# Side-chain changes in an antibody Fv against a nematode ELP3-like protein

The target was a nematode ELP3-like N-terminal domain-containing protein, possibly just one domain of it: MGKKIADNQQTKEELMAITVAEIVSHLIIAHKEKRDVNLNKLRGSISSKYGLTSQPKLTDIIAAVPTDYKDVLLPKLKAKP

The starting binder was an antibody Fv: VH: QVQLVQSGAELKKPGSSVKVSCKASGYTFTLYDINWVKQAPGQGLEWIGRIFPRRDTTHYNQDFKDKATLTVDKSTNTAYMELSSLRSEDTAVYYCARDEFGEYLDWGQGTLVTVSS VL: DIQMTQSPSTLSASVGDRVTITCKASENIGDDLSWYQQKPGKAPKLLIYGADKLQTGVPSRFSGSGSGTDFTLTISSLQPDDFATYYCGQDYSKPITFGQGTKVEVK

Backbone model:
Amino acid sequence: MGKKIADNQQTKEELMAITVAEIVSHLIIAHKEKRDVNLNKLRGSISSKYGLTSQPKLTDIIAAVPTDYKDVLLPKLKAKP
Amino acid sequence: QVQLVQSGAELKKPGSSVKVSCKASGYTFTLYDINWVKQAPGQGLEWIGRIFPRRDTTHYNQDFKDKATLTVDKSTNTAYMELSSLRSEDTAVYYCARDEFGEYLDWGQGTLVTVSS
Amino acid sequence: DIQMTQSPSTLSASVGDRVTITCKASENIGDDLSWYQQKPGKAPKLLIYGADKLQTGVPSRFSGSGSGTDFTLTISSLQPDDFATYYCGQDYSKPITFGQGTKVEVK
């Protein structure tokens, strides 16, 4: 009984981490393909694919950007109209 | 370089089934949906459905829910569409496409399925 | 379902002409509109995404505009390579739907 409860909590945290990693992967790939990506649409779409009811925070996405891509992706992630 | 290579043309009799393949290369297969689109002779484009390879989750156009079955083989980076109970109205070119949130970035070359007696 | 209506269905034009194709959605789809070019016997090719963003490798004579329900594809100076059929498509809501197509043919 307790292991199933702990497993459910771990699965939710794992799905959030996967969601962040996939969002970052999409941003890197779009950059390489010289394509713009709507960040809010990306966050919503990837979260939904993993059954999450909340989206990862922008700060968590920024923290997950690999060092090699920080200079090219951070301005796009921090940009506000 | 992204490529989607589809299986060859099929000539089928009414009532039979067909399974069309779409082999993907040049990108991470599990990150993008694969969509299937029908184009009947001289007609426009009609969405059949899409599959998210990482979770095998599918969404179908209601018009194709009982006609098409979408699957993937992640070990070969290949998507499949099976059409059942073929009728003359199923004669069309069928495309697979890599999807990023409604943007069909890359398309397969198309597979002609002809259904005739 | 969101219906996408293109105008005109067929358009006769000459090289050098400015060509305008419109696409109307039956409900507000924001900017979730893409344009595709298709030549006979070939797969569609993405031209414009997000209503107005040019896909890499597409000539700059192609442009898109609009939001909400009314969208336009413009070819500023038609070239011989541009005789084709053009489709708009939306992915705002399922099912994904396309316009019926606009054939641009030689006058």
């Amino acid at each position: 009984m307790g292991k199933k409860i702990a497993d459910n909590q771990q699965t939710k945290e794992e799905l959030m981490a996967i969601t962040v990693a996939e969002i970052v992967s999409h941003l890197i790939i779009a950059h390489k393909e010289k394509r713009d990506v709507n960040l809010n649409k990306l966050r919503g779409s990837i979260s939904s694919k993993y059954g999450l009811t909340s989206q990862p925070k922008l700060t968590d996405i920024i923290a997950a950007v690999p060092t090699d891509y920080k200079d090219v992706l951070l301005p796009k992630l921090k940009a506000k109209p | 370089q992204v490529q989607l290579v589809q299986s060859g043309a099929e000539l089928k009799k009414p009532g039979s089934s067909v399974k069309v393949s779409c082999k993907a290369s040049g990108y991470t297969f599990t990150l993008y949906d694969i969509n299937w689109v029908k184009q009947a002779p001289g007609q426009g484009l009609e969405w059949i459905g899409r599959i998210f390879p990482r979770r095998d989750t599918t969404h179908y156009n209601q018009d194709f829910k009982d006609k098409a079955t979408l699957t993937v083989d992640k070990s070969t980076n290949t998507a499949y569409m099976e059409l059942s109970s073929l009728r003359s109205e199923d004669t069309a070119v069928y495309y697979c496409a890599r999807d990023e949130f409604g943007e069909y970035l890359d398309w397969g070359q198309g597979t002609l399925v002809t259904v005739s007696s | 379902d969101i219906q996408m209506t293109q105008s005109p269905s067929t358009l006769s034009a000459s090289v050098g002409d400015r060509v305008t194709i419109t696409c109307k959605a039956s409900e507000n789809i924001g900017d979730d509109l893409s344009w595709y070019q298709q030549k006979p016997g070939k797969a569609p090719k993405l031209l414009i995404y997000g209503a107005d963003k040019l896909q890499t490798g597409v000539p700059s004579r192609f442009s898109g505009s609009g939001s909400g329900t009314d969208f336009t594809l413009t070819i500023s100076s038609l070239q011989p390579d541009d005789f084709a059929t053009y489709y708009c498509g939306q992915d705002y809501s399922k099912p994904i739907t396309f316009g019926q197509g606009t054939k641009v043919e030689v006058k």

Binder residues are labelled HC (heavy chain) or LC (light chain) and numbered sequentially along each chain; unlabelled residues are the target's. All structures and binding effects here were model predictions, and experiments might show otherwise.

The site combined helical residues, including E22, H26, I29, E33, K41, K49 and Y50, with a loop spanning K34 to N38. Initially, CDR-H1 lay against E22, S25, H26 and I29, while CDR-H2 reached E22, K49 and Y50. CDR-H3 met H26, E33, R35, K41, L42 and S45, and the light chain contacted K41 and the loop.

## HC Y32G/R55Q

For HC Y32G/R55Q, the predicted consequence was weaker binding. HC Y32 had rested on H26 and I29, while HC R55 had touched Y50 and hydrogen-bonded to the K49 backbone. Glycine removes an entire ring, but the variant could not be placed reliably, so neither mutation could be singled out. The starting design stayed.

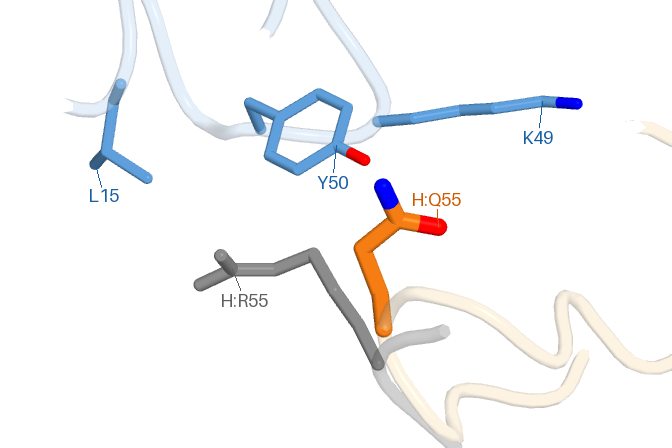
HC R55Q, overlaid on the earlier design's pose near L15, K49 and Y50, with the old side chain gray, the new one orange and target residues blue. Each close-up shows one of several predicted models, with close polar atoms joined by dashes; only those that persist from model to model count as bonds in the text.

## LC Y49F

The LC Y49F variant was predicted to keep the starting affinity. This framework tyrosine had lain against R35 and D36 and hydrogen-bonded to the D36 backbone. Phenylalanine, lacking the hydroxyl, only grazed D36, and LC T56 lost its bond to the E33 backbone. These contacts seemed dispensable here, but the mutation was not kept.

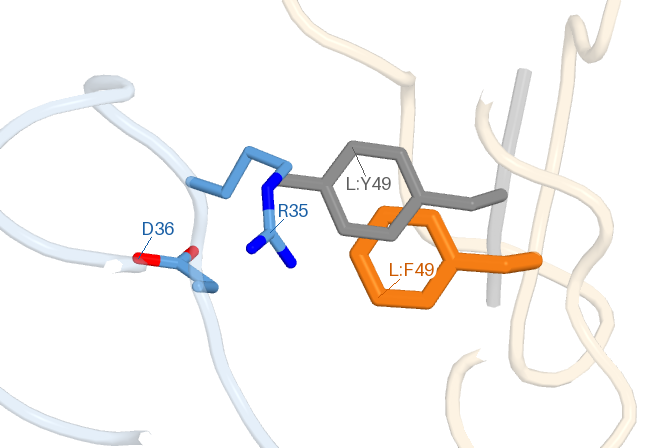
LC Y49F beside R35 and D36.

## HC Y32F/F52Y

Following HC Y32F/F52Y, the target was predicted to be bound more tightly. HC F32 preserved the packing on H26 and I29. In CDR-H2, HC Y52 still lay against K49 and traded contact with Y50 for a hydrogen bond to E22, a natural partner for a hydroxyl. HC L31 lost contact with S25. Either mutation could have contributed, and both were carried forward.

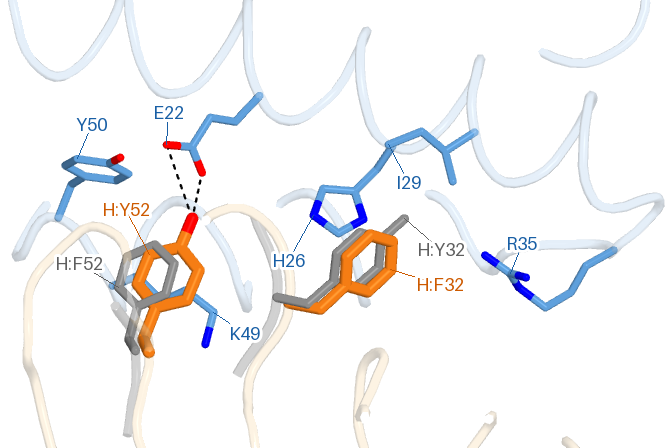
HC Y32F/F52Y with E22, H26, I29, R35, K49 and Y50.

## LC D91G

With LC D91G, modelled binding improved. Neither residue at this CDR-L3 position touched the target consistently, so contacts did not explain the gain. The glycine joined the best design so far.

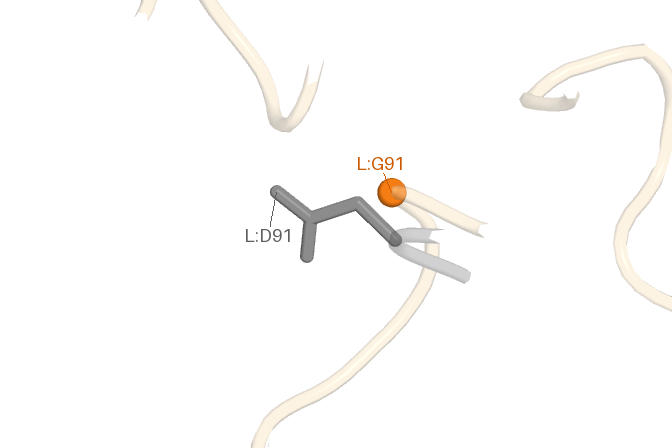
LC D91G, with no target residue close enough to draw.

## LC K94P

The LC K94P variant was expected to retain the affinity of the best design so far. Proline removes a charge and restricts the backbone, but neither residue at this CDR-L3 position made lasting target contact. Lysine stayed.

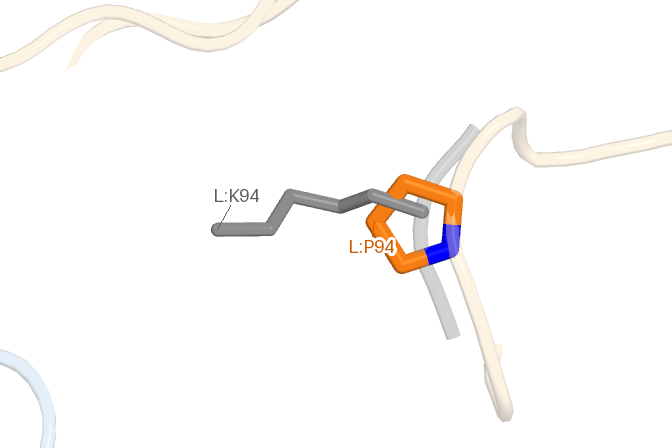
LC K94P, with no target residue near enough to show.

## HC T28I and LC D31L

After HC T28I and LC D31L, the target was predicted to be bound about as well as before. HC I28, like the threonine, only brushed I29. In CDR-L1, leucine gave up the salt bridge between LC D31 and K41, while the HC F101 backbone gained a hydrogen bond to that lysine, possibly compensating. Neither mutation was kept.

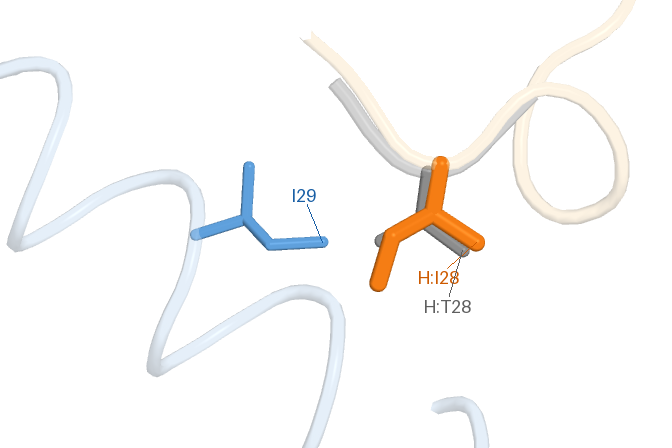
HC T28I next to I29.

## HC R55Q

For HC R55Q alone, computed binding held. In this background the arginine only rested on Y50; glutamine touched both K49 and Y50 and hydrogen-bonded to the K49 backbone. The positive charge appeared unnecessary, which pointed to HC Y32G as the likelier cause of the first variant's loss, although the backgrounds differed. Arginine was retained.

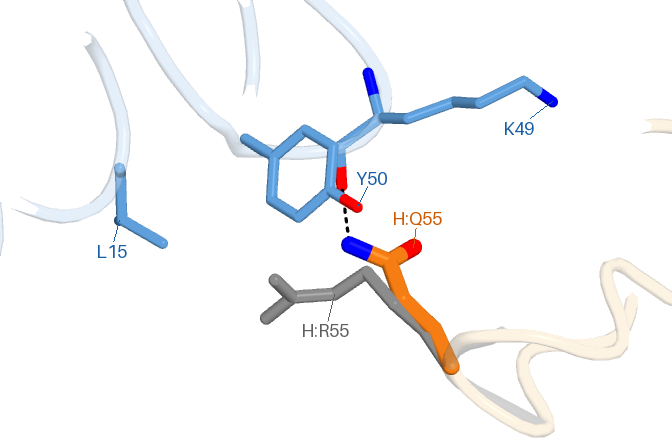
HC R55Q near L15, K49 and Y50.

## HC L31S

The HC L31S variant was predicted to lose much of its affinity. The CDR-H1 leucine had packed against E22, with its backbone hydrogen-bonded to H26. Serine made only glancing contact with S25, H26 and I29, and was probably too small and polar to fill the space. New packing of HC R54 on E22 and HC F101 on K41 did not make up the loss, so leucine stayed.

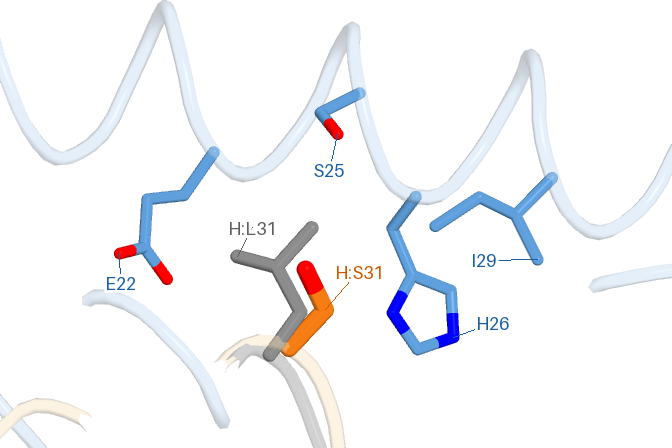
HC L31S among E22, S25, H26 and I29.

## HC F101S

Following HC F101S, the target was predicted to be bound better than by the best design so far. The CDR-H3 phenylalanine had lain against V37, L42 and S45. Serine instead nestled against K41 and hydrogen-bonded to it through its backbone, while LC Y49 lost contact with R35. A smaller side chain may have let the loop settle against K41, outweighing the lost hydrophobic contact. The mutation was carried forward.

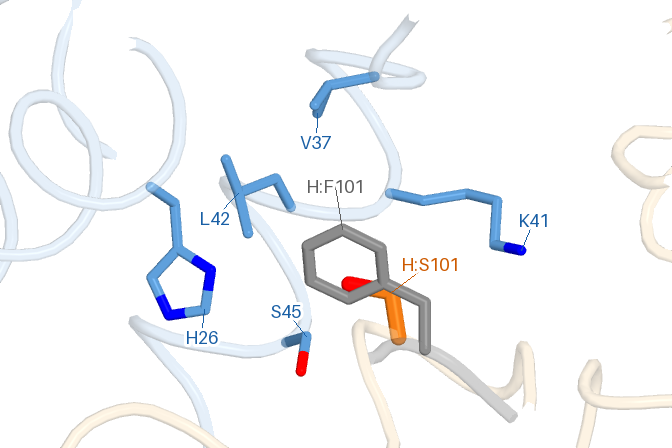
HC F101S with H26, V37, K41, L42 and S45.

## HC F32L and LC Y49F

With HC F32L and LC Y49F, modelled binding worsened sharply. HC L32 kept contact with H26 but lost I29, which HC L31 now touched. LC F49 stayed against D36 without the hydrogen bond. Because LC Y49F had been tolerated in an earlier background, the missing heavy-chain ring was the likelier, though unproven, cause. Both mutations were dropped.

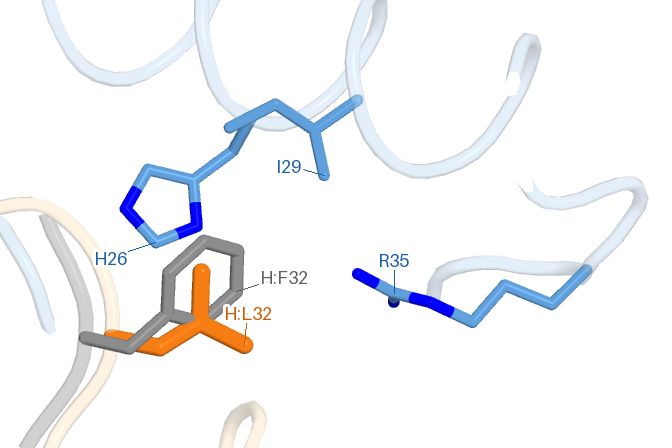
HC F32L near H26, I29 and R35.

## HC L31I/D33N

The HC L31I/D33N variant was expected to lose a great deal of affinity. HC L31 had packed on E22 and H26, and HC D33 had formed a salt bridge with K49. Isoleucine branches closer to the backbone and asparagine is uncharged, so either could have mattered. No dependable pose emerged to distinguish them, and the pair was discarded.

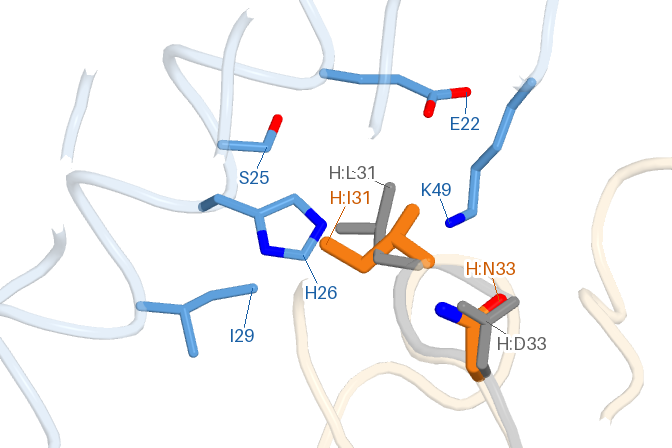
HC L31I/D33N, overlaid on the earlier design's pose with E22, S25, H26, I29 and K49.

## HC L31Q

After HC L31Q, the target was predicted to be bound far more weakly. Glutamine kept the backbone bond to H26 and added a hydrogen bond to S25, and LC Y49 regained contact with R35. However, leucine's packing on E22 and H26 disappeared, suggesting that a polar contact could not replace a nonpolar fit. Leucine remained.

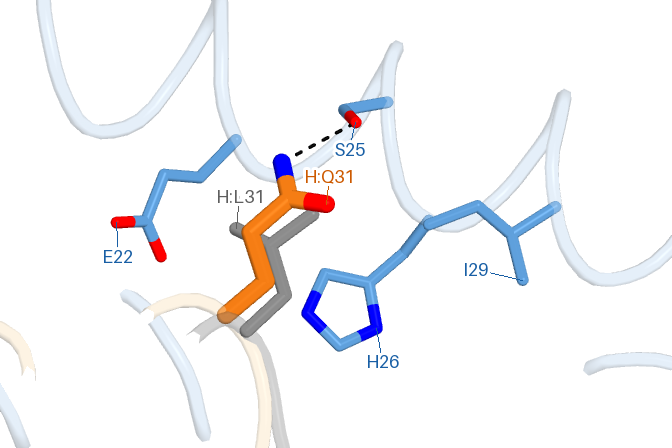
HC L31Q beside E22, S25, H26 and I29.

## HC R55I

For HC R55I, predicted binding was essentially unchanged. Isoleucine lay against K49 and Y50 but lacked the hydrogen bond that arginine made to the K49 backbone in this background. Charged, polar and nonpolar residues had now all served here, each touching Y50. The mutation was not adopted.

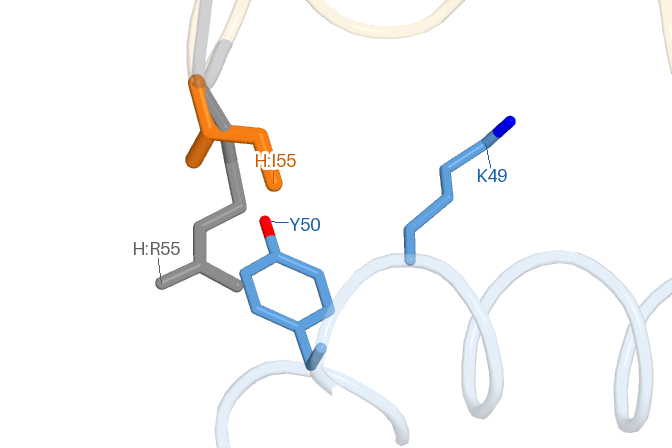
HC R55I against K49 and Y50.

## HC F32Y

The HC F32Y variant was predicted to lose affinity. The restored tyrosine still packed on H26 and I29 and added a hydrogen bond to R35, but HC E100 lost its packing on H26. The hydroxyl may have disturbed the neighboring fit. This reversal isolated one half of HC Y32F/F52Y and favored phenylalanine, which stayed.

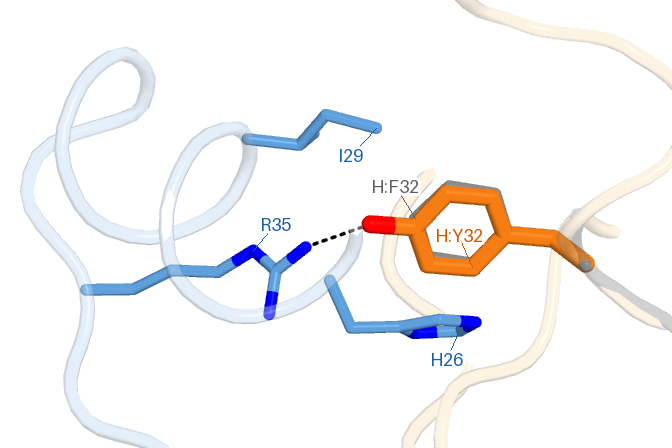
HC F32Y with H26, I29 and R35.

## HC L31T

Following HC L31T, the target was expected to be bound much less well. Threonine preserved the backbone bond to H26 but lost the packing on E22 and H26, while HC Y52 gained packing and a hydrogen bond with Y50. As with serine and glutamine, losing leucine's nonpolar bulk seemed decisive. The variant was set aside.

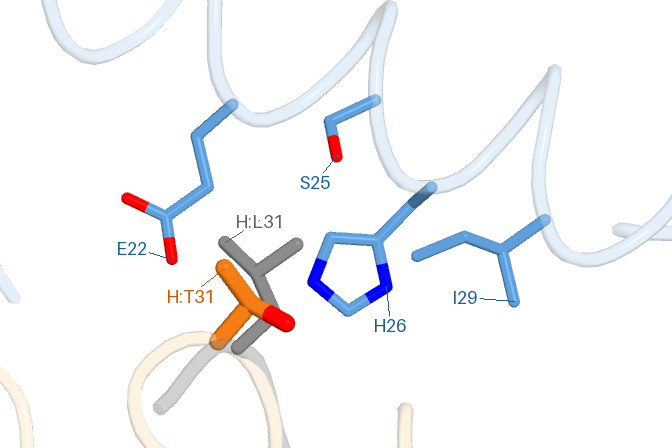
HC L31T near E22, S25, H26 and I29.

## LC D32L/Y49R

With LC D32L/Y49R, computed binding fell steeply. In CDR-L1, LC L32 still touched K41 but could not form the aspartate's salt bridge. LC R49 kept the bond to the D36 backbone, lost the packing there and brought a positive charge near R35, with which HC L105 lost contact. Both mutations plausibly worsened the charge match, and neither was kept.

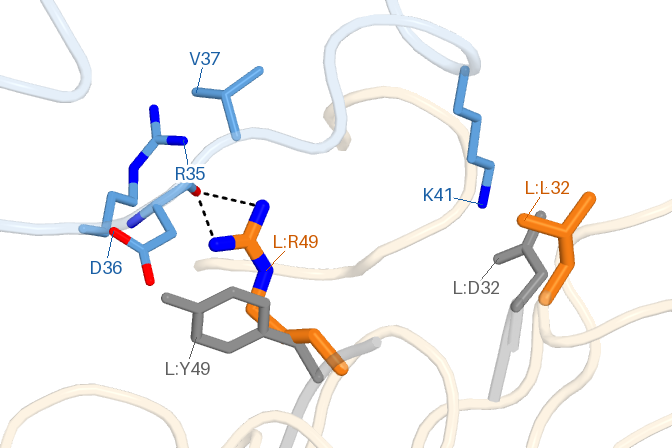
LC D32L/Y49R with R35, D36, V37 and K41.

## HC F32Y/L105K

The HC F32Y/L105K variant was predicted to suffer a large loss of affinity. HC Y32 maintained the packing on H26 and I29. In CDR-H3, HC L105 had rested against R35, which lysine scarcely reached. The drop exceeded that for HC F32Y alone, suggesting an added cost from lost packing or charge repulsion. The pair was dropped.

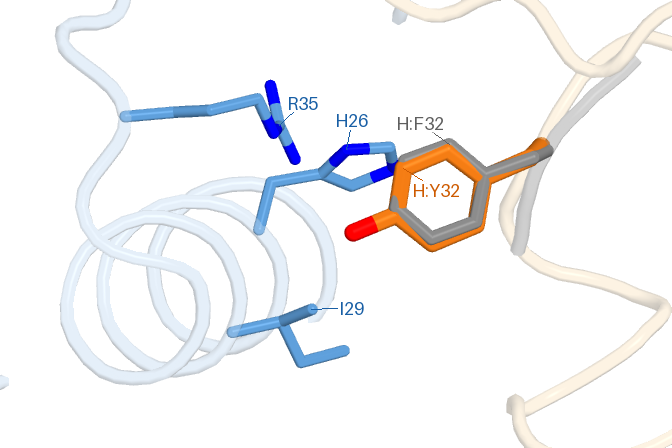
HC F32Y beside H26, I29 and R35.

## LC D32F

After LC D32F, the target was predicted to be bound less tightly. The ring touched K41, but the salt bridge was gone, as was the HC S101 backbone bond to that lysine. Consistent with LC D32L/Y49R, nonpolar contact seemed a poor substitute for an opposite charge. Aspartate stayed.

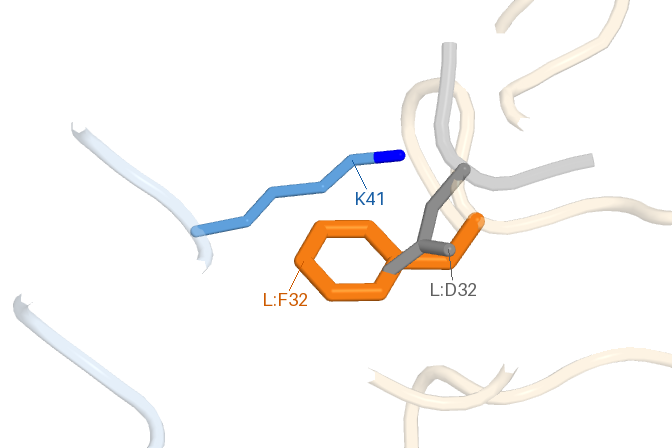
LC D32F against K41.

## The final design and what the target favors

The best design overall carried HC Y32F/F52Y/F101S and LC D91G: VH: QVQLVQSGAELKKPGSSVKVSCKASGYTFTLFDINWVKQAPGQGLEWIGRIYPRRDTTHYNQDFKDKATLTVDKSTNTAYMELSSLRSEDTAVYYCARDESGEYLDWGQGTLVTVSS VL: DIQMTQSPSTLSASVGDRVTITCKASENIGDDLSWYQQKPGKAPKLLIYGADKLQTGVPSRFSGSGSGTDFTLTISSLQPDDFATYYCGQGYSKPITFGQGTKVEVK

It was predicted to bind far better than the start, with a confidently modelled interface.

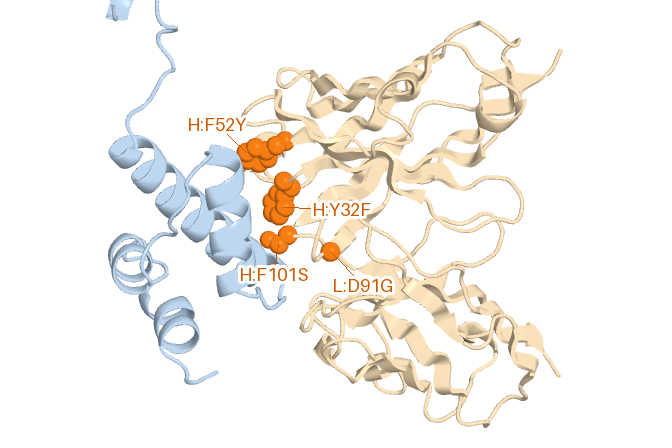
The final complex, with the target pale blue, the binder pale orange and side chains that differ from the start as orange spheres.

The predictions favored nonpolar packing along the helix bearing E22, H26 and I29, with leucine at HC 31 and phenylalanine at HC 32. K41 was best served by aspartate at LC 32 and a small serine at HC 101, with HC E103 supplying another salt bridge. Glycine was preferred at LC 91 for unexplained reasons, while HC 55 tolerated varied chemistry.

The final model also paired HC D33 with K49, HC Y52 and HC R54 with E22, HC R98 with E33, and HC E100 with H26 and R35. HC L105 lay against R35 and LC Y49 against D36. Most of these contacts were never tested alone.

The predictions argued against polar side chains at HC 31, a hydroxyl or the loss of the ring at HC 32, nonpolar residues at LC 32 and, more tentatively, added positive charge near R35.